# Designing a minibinder against a DUF952 domain-containing protein

A histidine, followed in its loop by a pair of cysteines, marks the binding site on this DUF952 domain-containing protein from Chromatiales. Nearby lie a helix bearing two tyrosines and a short, acidic helical turn.

Target sequence: MLLHICEQADYDRAVKTGVYECASLDNEGFIHCCSESQLPGVVERYYSGRDGLLLLHIDAGKLQARLEYENTVGGEELFPHVYGSIAMDSIVSAEPLSN

Starting minibinder: DIEELLRQIGDPEIERELYRLRRLLPPEDFRRLLRRLVRRLRRFRNRNYRRRAARVFINAARKLRRARTERGKERVLRETERIVENLRY

Here is the predicted structure of the unmutated complex.
């Protein structure tokens, strides 16, 4: 199970089109994800004080795009990056992100 | 000088990829992109961060090629720098 934190607007658009995309796909080439154990650290470091966000649960087994575990910022921790759009049938749930 | 700017990146794989892009843009536009990247990379020693920043600029080259005005080109470059400043996990 992969987790993705997204803007409500990006999710709403995906409901209409059938495919989830966000700005990082165009800007960086991939969509940022994390595991359940990584989520508290990700929220604290990158999303503290943010509201209006959704937490998506994504079934990695349904992904068609390449999934890579990579380190970006000099830590030892690897994060899942999805190198493509995510079909809505891969999204198991969407719920407000608890901060 | 484009070759001098490329050398300042300090990563042969990134330099080769950027070098291949030089023919997709007018030389002045490519130089602008490189100057911004090199300036940004001077602030950071982390290899993974430097490679991610370079990837963002490489992706931006396509946007820069499609920009039709000087104002549009500057907008692409400023947004690229903002993305790199806010790199995440």
């Amino acid at each position: 199970m992969l987790l993705h934190i997204c803007e409500q607007a990006d999710y709403d658009r995906a409901v209409k089109t059938g495919v989830y995309e966000c700005a990082s796909l165009d800007n960086e080439g991939f969509i940022h994800c994390c595991s359940e154990s990584q989520l508290p650290g990700v929220v604290e470091r990158y999303y503290s004080g943010r509201d209006g966000l959704l937490l998506l649960h994504i079934d990695a087994g349904k992904l068609q795009a390449r999934l890579e575990y990579e380190n970006t910022v000099g830590g030892e921790e690897l994060f899942p990056h999805v190198y493509g759009s995510i079909a809505m049938d891969s999204i198991v749930s969407a719920e407000p992100l608890s901060n | 000088d484009i070759e001098e700017l490329l050398r300042q990146i300090g990563d042969p794989e990134i330099e080769r990829e950027l070098y291949r892009l030089r023919r997709l843009l007018p030389p002045e536009d490519f130089r602008r992109l490189l100057r911004r990247l090199v300036r940004r990379l001077r602030r950071f020693r982390n290899r993974n961060y430097r490679r991610r920043a370079a990837r963002v600029f490489i992706n931006a080259a396509r946007k820069l090629r499609r920009a039709r005005t000087e104002r549009g080109k500057e907008r692409v470059l400023r947004e690229t720098e903002r993305i790199v400043e806010n790199l995440r996990y």

Every structure and binding outcome here is a computed prediction, with no affinity measurement behind it.

In the starting model, the binder's fourth helix runs past target Asp26, Asn27 and Glu28 and the loop containing target Thr72. Its fifth helix reaches target Asn27, and its tail lies beside the histidine, target His32. All edits are to the binder, and each design is built on and compared with the current lead, initially the starting sequence.

## Design 1

Q: What does Val56Ala/Ile83His do to predicted binding?

A: It is computed to be unfavorable. In the lead, Val56 in helix 4 rests against target Glu28, and Ile83 in helix 5 against target Asn27. The variant cannot be placed reliably, so its contacts are unknown. Shortening one side chain and making the other polar may weaken this packing.

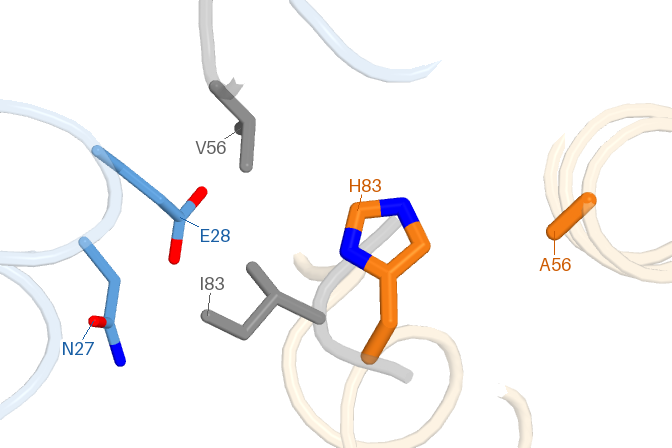
Ile83His and Val56Ala near target Asn27 and Glu28, with old side chains gray, new ones orange and target residues blue. Here and below, any dashes link polar atoms that lie close in one sampled model; the description keeps to bonds found in a majority of the models.

## Design 2

Q: How does Tyr49Thr/Lys63Val/Arg88Tyr compare?

A: Predicted affinity is much lower, and no dependable pose emerges. The lead's Tyr49, in helix 4, makes a backbone hydrogen bond with target Thr72. Lys63 forms a salt bridge with target Asp26, which valine cannot do, while Arg88 in the tail lies against target His32 and Tyr46 and hydrogen-bonds to Tyr47. Removing positive charges near an acidic patch is a plausible cause.

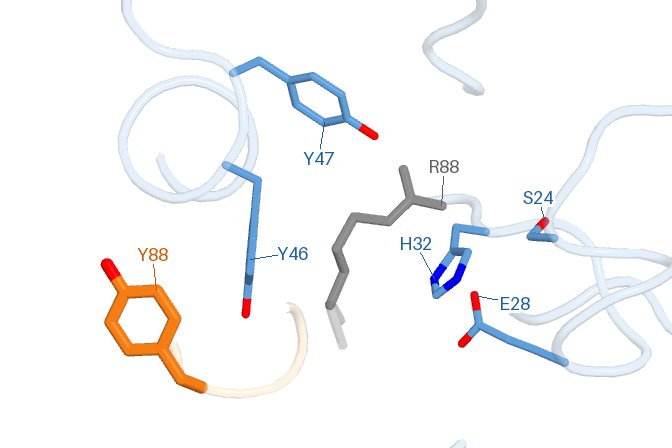
Arg88Tyr, overlaid on the earlier pose, with target Glu28, His32, Tyr46 and Tyr47.

## Design 3

Q: What follows from Lys63Gln/Tyr89Asn?

A: This design is predicted to bind far more weakly, with its placement uncertain. Tyr89, the binder's C-terminal residue, normally nestles among target His32, Cys33, Val42, Tyr46, Tyr47 and Phe79. A small amide is unlikely to fill that largely aromatic pocket, and neutral Gln63 cannot form the salt bridge to target Asp26.

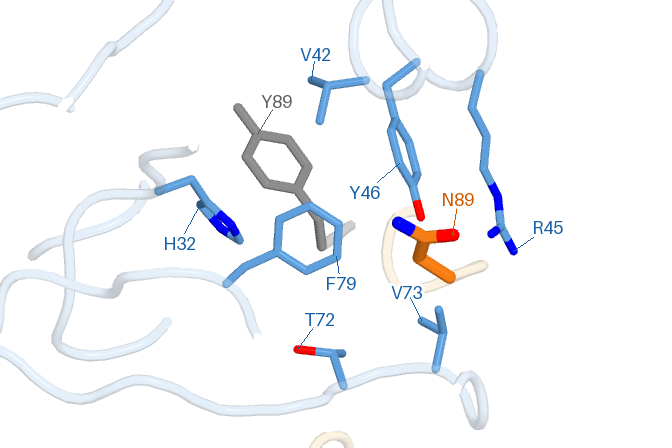
Tyr89Asn, overlaid on the earlier pose, with target His32, Val42, Tyr46 and Phe79.

## Design 4

Q: How does Tyr49Phe/Ile83Leu/Tyr89Trp fare?

A: It is a much poorer predicted binder, and the model settles on no reliable complex. The edits at 49 and 83, beside target Thr72 and Asn27 respectively, are chemically mild. Tryptophan may be too bulky for the Tyr89 pocket and lacks the hydroxyl for bonding to target Tyr47, though its effect is not isolated.

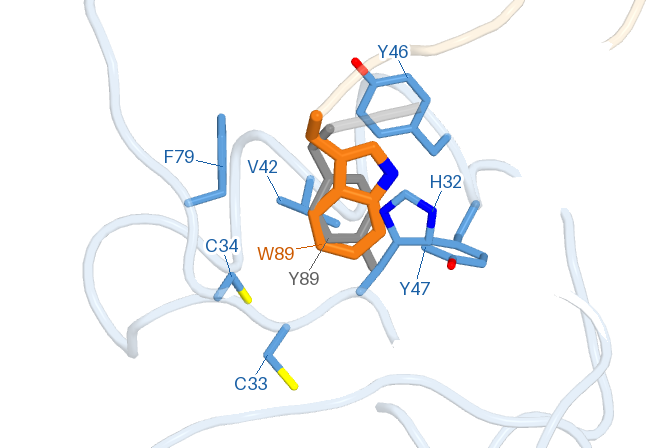
Tyr89Trp with target His32, Cys33, Val42, Tyr46, Tyr47 and Phe79.

## Design 5

Q: What is the effect of Asn46Tyr/Asn59Asp/Lys63Arg?

A: Predicted affinity is lower, and the binding geometry is unresolved. In the lead, loop residue Asn46 only grazes target Thr72 and Gly74, and Asn59 in helix 4 skims target Asp26 through Gly29. Arg63 preserves the charge facing target Asp26, but Asp59 may be repelled by that acidic stretch.

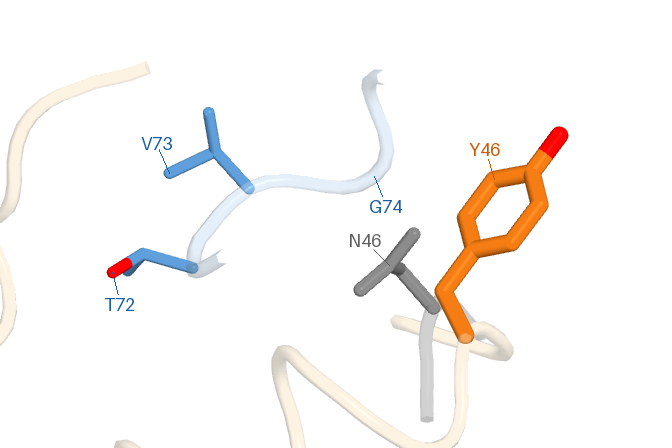
Asn46Tyr, overlaid on the earlier pose, with target Thr72, Val73 and Gly74.

## Design 6

Q: What happens with Asp1Gly/Arg45Glu/Ile83Tyr?

A: The result is a better predicted binder, and it becomes the current lead. Loop positions 1 and 45 make no lasting target contact before or after. Where Ile83 met only target Asn27, Tyr83 also lies against Glu28 and hydrogen-bonds to it. A ring tipped with a hydroxyl suits this polar surface and probably contributes, although all three edits arrive together. Binder Arg52 also gains a hydrogen bond to target His32, while Tyr89 loses its backbone bond to that residue.

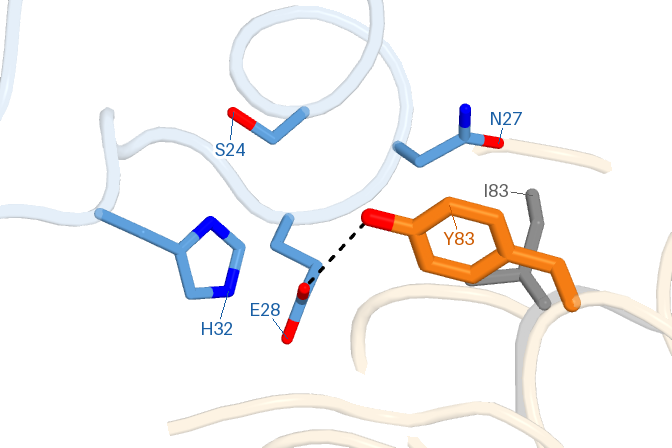
Ile83Tyr with target Ser24, Asn27, Glu28 and His32.

## Design 7

Q: Where does Asn48Gln/Leu87Ser leave predicted affinity?

A: It is essentially unchanged, so the lead stays. Gln48 in helix 4 gives up asparagine's hydrogen bond to the target Asn71 backbone, but keeps touching Thr72 and reaches Glu70. In the tail, Leu87 hardly meets the target, whereas Ser87 contacts target Val73. Binder Arg88 gains a salt bridge with target Glu28 as Arg52 loses its bond to His32, so gains and losses may cancel.

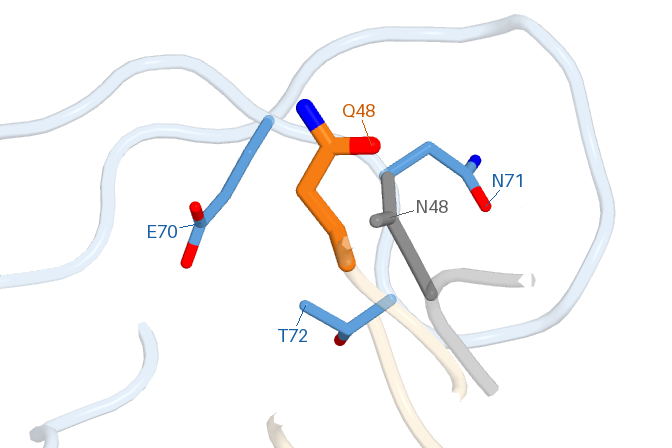
Asn48Gln with target Glu70, Asn71 and Thr72.

## Design 8

Q: How does Asn46His/Arg88Trp/Tyr89Ile compare with the current lead?

A: It is predicted to bind more weakly. Ile89 merely brushes target Arg45 and Tyr46, leaving the pocket that tyrosine filled. Trp88 lies against target Tyr47 and Arg50 without arginine's hydrogen bond, and His46 loses an already faint contact. The binder shifts, and helix 4 gives up its packing on target Thr72, suggesting that the original tail helps position the whole binder.

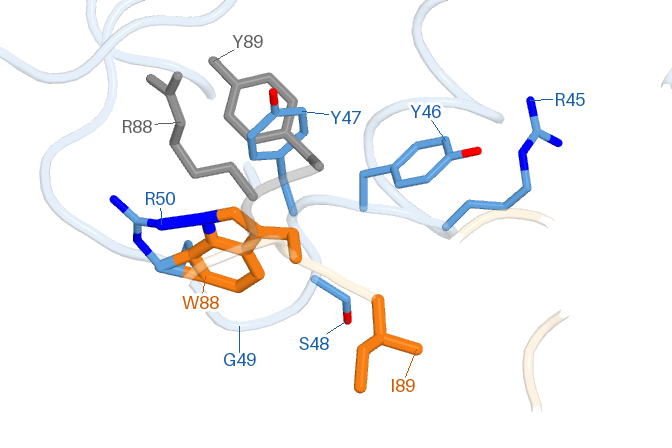
Tyr89Ile and Arg88Trp, with the old binder overlaid on the new pose, near target Arg45, Tyr46, Tyr47 and Arg50.

## Design 9

Q: What does Ile14Leu/Tyr49Arg/Tyr83Asn do?

A: The combination is computed to be unfavorable. Asn83 still touches target Asn27 but loses both the packing and the hydrogen bond to Glu28, presumably because it is too short. Arg49 retains tyrosine's contact with target Val73 but not Thr72, and position 14 in helix 2 stays outside the interface. New hydrogen bonds from binder Asn59 and Tyr89 apparently do not compensate.

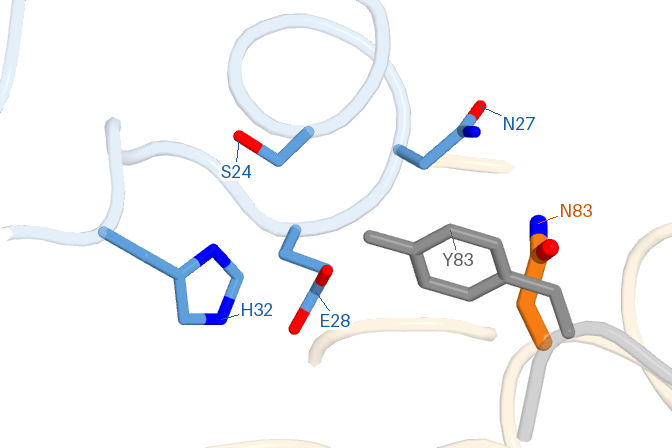
Tyr83Asn with target Ser24, Asn27, Glu28 and His32.

## Design 10

Q: What comes of Leu18Phe/Asn46Asp?

A: Predicted affinity is higher, and this design takes over as the current lead. Position 18 in helix 2 has no persistent target contact in either form, and Asp46, like the asparagine, only skims the target loop around Gly74. Binder Asn48 and Tyr49 even lose their packing on target Thr72, and Arg52 its bond to His32. The contacts do not explain the gain.

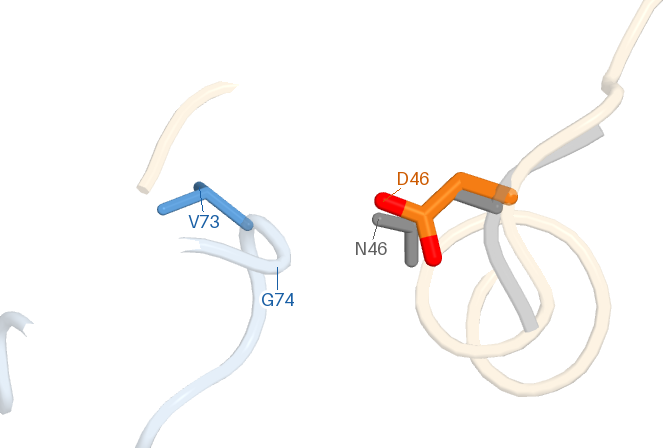
Asn46Asp, with the old binder overlaid on the new pose, near target Val73 and Gly74.

## Design 11

Q: How does Asn59Asp/Leu87Ala/Tyr89Gln fare?

A: It is predicted to bind much more weakly, and no trustworthy pose is found. The lead's Asn59 hydrogen-bonds to the target Asn27 backbone, and aspartate lacks its amide donor. Gln89 removes the ring from the aromatic pocket. Either change seems more consequential than trimming the lightly engaged Leu87.

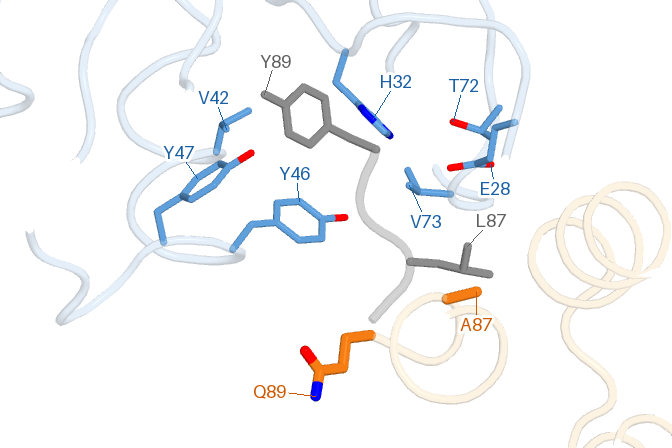
Tyr89Gln and Leu87Ala, overlaid on the earlier pose, with target Glu28, His32, Val42, Tyr46 and Tyr47.

## Design 12

Q: What is the outcome of Tyr49Asn/Leu87Phe/Tyr89Asn?

A: This is a far poorer predicted binder. Neither Asn89 nor Phe87 holds a target contact, and Asn49 trades packing on target Val73 for a glancing touch on Tyr46. The binder moves, separating its Arg52 from target Thr72 and its Arg88 from target His32. The vacated pocket is a likely cause.

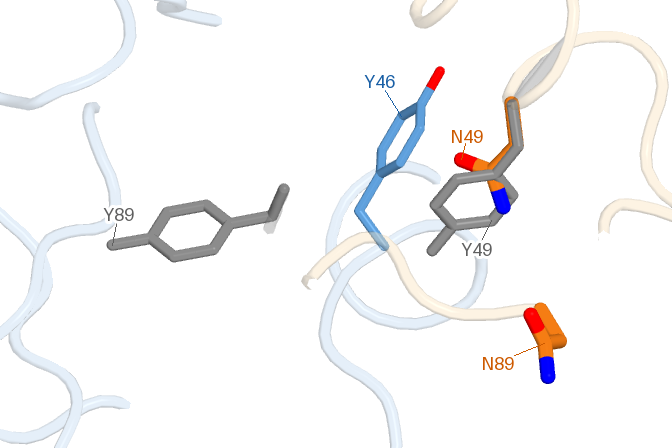
Tyr89Asn and Tyr49Asn, with the old binder overlaid on the new pose, near target Tyr46.

## Design 13

Q: What does Arg52Met/Arg62Phe do to predicted affinity?

A: It is much lower. Both arginines sit in helix 4, where Arg52 forms a salt bridge with target Glu28 and Arg62 one with target Asp26. Met52 packs against target Phe30 and Thr72 but loses the bridge and the hydrogen bond to the Thr72 backbone. Phe62 makes no stable contact. Hydrophobic bulk appears to be a poor substitute for charge here.

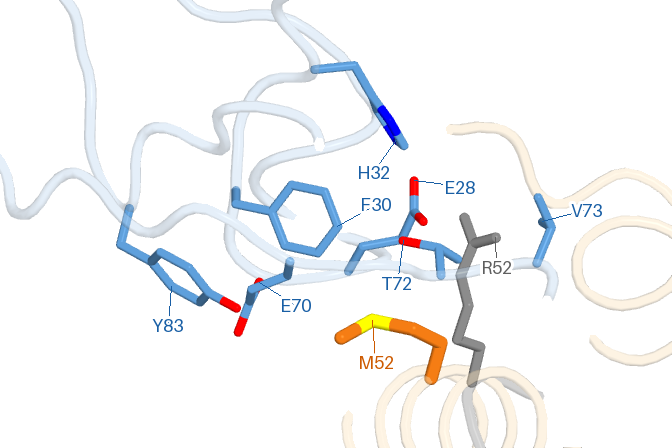
Arg52Met with target Glu28, Phe30, His32 and Thr72.

## Design 14

Q: How does Arg55Gln/Arg88His/Tyr89Phe compare?

A: It is computed to be strongly unfavorable. Phe89 remains among the target's pocket residues but loses the contact with Cys33 and the backbone bonds to Thr72 and His81, gaining one to Tyr47. His88 touches only target Tyr47, without arginine's hydrogen bond. Gln55 in helix 4 drops a faint contact with target Asn27, and binder Arg52 leaves target Thr72. A ring in the pocket seems insufficient when the surrounding contacts change.

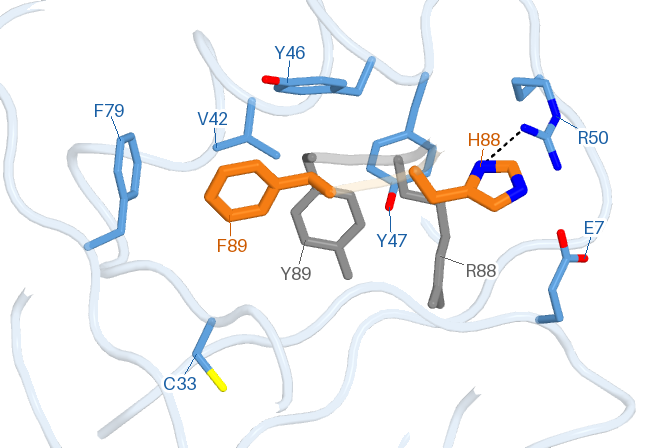
Tyr89Phe and Arg88His, with the old binder overlaid on the new pose, near target Cys33, Val42, Tyr46, Tyr47 and Phe79.

## Design 15

Q: What follows from Arg55Leu/Val56Thr/Tyr89Lys?

A: Predicted affinity is far lower. Lys89 lies outside the pocket, just grazing target Arg50, perhaps because burying its charge is costly. Leu55 finds target Phe30, while Thr56 keeps valine's contact with target Asn27 but not Glu28. The binder repositions, bringing its Asn48 and Tyr49 to target Tyr46 and taking its Arg52 off target Thr72.

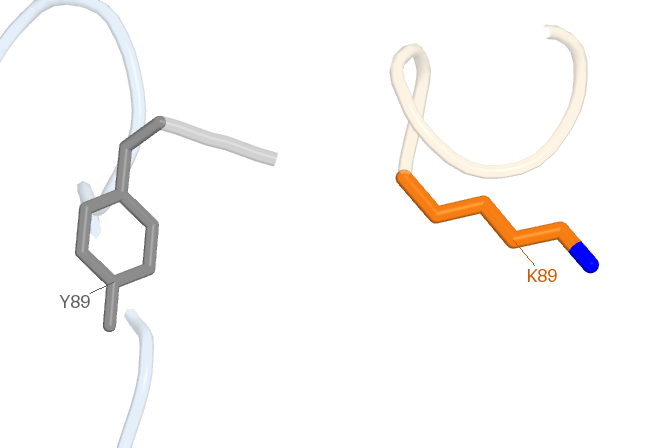
Tyr89Lys, with the old binder overlaid on the new pose and no target residue near enough to draw.

## Design 16

Q: What happens with Arg55Phe/Tyr83Phe?

A: The design is predicted to bind far more weakly and has no well-defined pose. In the lead, Tyr83 covers target Ser24, Asn27 and Glu28, and phenylalanine lacks the hydroxyl that bonds to Glu28. That loss may matter, but so may replacing the charge of Arg55, at the edge of target Asn27, with a bulky ring.

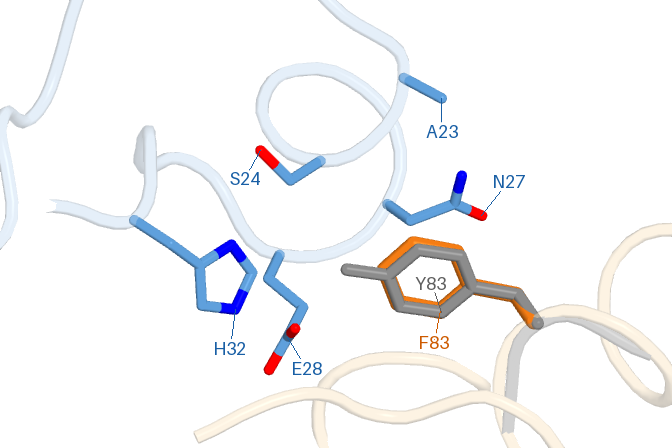
Tyr83Phe, overlaid on the earlier pose, with target Ser24, Asn27, Glu28 and His32.

## Design 17

Q: How does Asp46Asn/Arg52Lys/Arg88Pro fare?

A: It is a much poorer predicted binder, whose position remains uncertain. Asn46 restores the starting residue near target Gly74. Lys52 keeps its charge but may not span target Glu28 and Thr72 as arginine's broad guanidinium group does. Pro88 constrains the tail and cannot reproduce the hydrogen bond to target Tyr47.

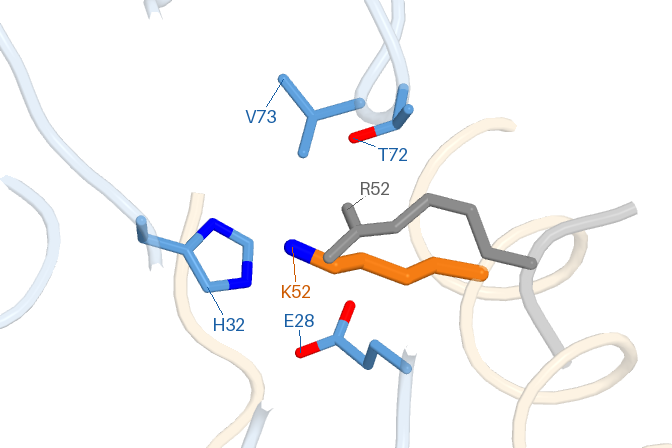
Arg52Lys with target Glu28, His32, Thr72 and Val73.

## Design 18

Q: What is the effect of Asp46Phe/Tyr83Ala/Leu87Phe?

A: The edits are computed to be highly unfavorable, and the complex cannot be modelled with confidence. Alanine is too small to reproduce the packing of Tyr83 or its bond to target Glu28. The phenylalanines add bulk where the lead only brushes the target, near Val73 for position 46 and Tyr46 for position 87, and could also contribute.

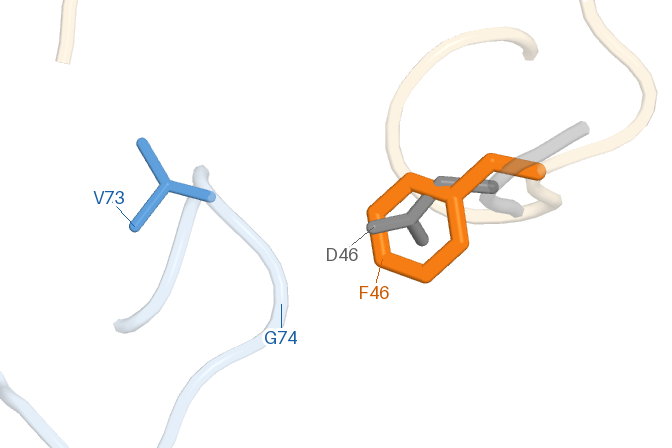
Asp46Phe, overlaid on the earlier pose, with target Val73 and Gly74.

## Design 19

Q: What does Arg40Gln/Phe44Arg/Asn48Leu do?

A: This design is predicted to bind more tightly and becomes the current lead. Position 40 in helix 3 and position 44 in the following loop have no sustained target contact before or after. Leu48, like asparagine, only skims target Asn71 through Gly74. Leucine might stabilize the start of helix 4, but the contacts offer no explanation.

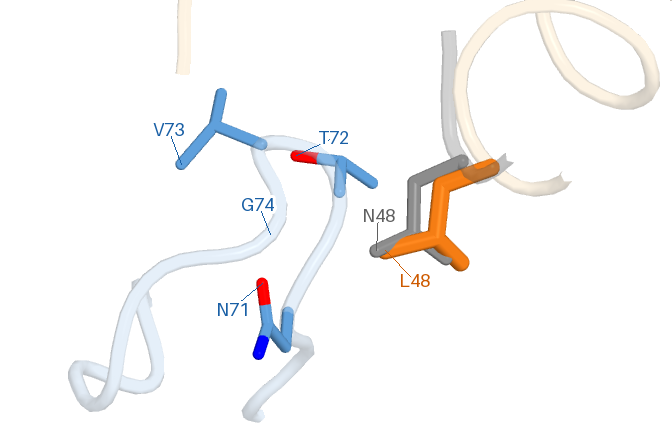
Asn48Leu with target Asn71, Thr72, Val73 and Gly74.

## The resulting binder

Design 19 is the best overall, a far better predicted binder than the start, with a confidently modelled interface. It carries Asp1Gly/Leu18Phe/Arg40Gln/Phe44Arg/Arg45Glu/Asn46Asp/Asn48Leu/Ile83Tyr.

Final sequence: GIEELLRQIGDPEIEREFYRLRRLLPPEDFRRLLRRLVRQLRRREDRLYRRRAARVFINAARKLRRARTERGKERVLRETERYVENLRY

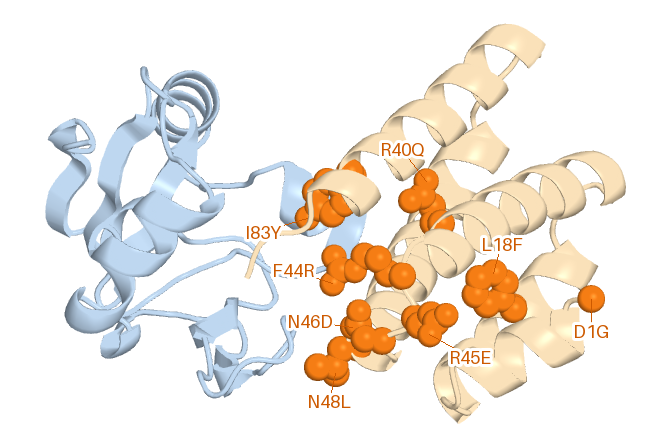
The whole final complex, with the target pale blue, the binder pale orange and side chains that differ from the start as orange spheres.

## What this target wants

The predictions favor a binder that occupies the aromatic pocket and complements the acidic turn. For the pocket, they favor tyrosine at binder position 89, surrounded by target His32, Cys33, Val42, Tyr46, Tyr47 and Phe79. Beside it they favor Arg88, which packs along the rim and hydrogen-bonds to target Tyr47. Every design replacing either residue is a poorer predicted binder, though each carries other edits too.

Along the acidic turn, the models favor positive charges and hydrogen-bond donors. Binder Arg52 links target Glu28 to His32 and the Thr72 backbone, Lys63 pairs with target Asp26, and Asn59 bonds to the target Asn27 backbone. Val56 supplies compact packing against target Asn27 and Glu28, while Tyr83 combines a broad ring with a hydroxyl that reaches Glu28. Peripheral positions such as 48 appear more tolerant.

The predictions argue against replacing the Arg88 and Tyr89 tail, exchanging the positive charges of helix 4 for hydrophobic groups, placing an acid at 59, and shortening Tyr83 or removing its hydroxyl. Because the edits come in groups, these preferences are inferences from the recurring pattern.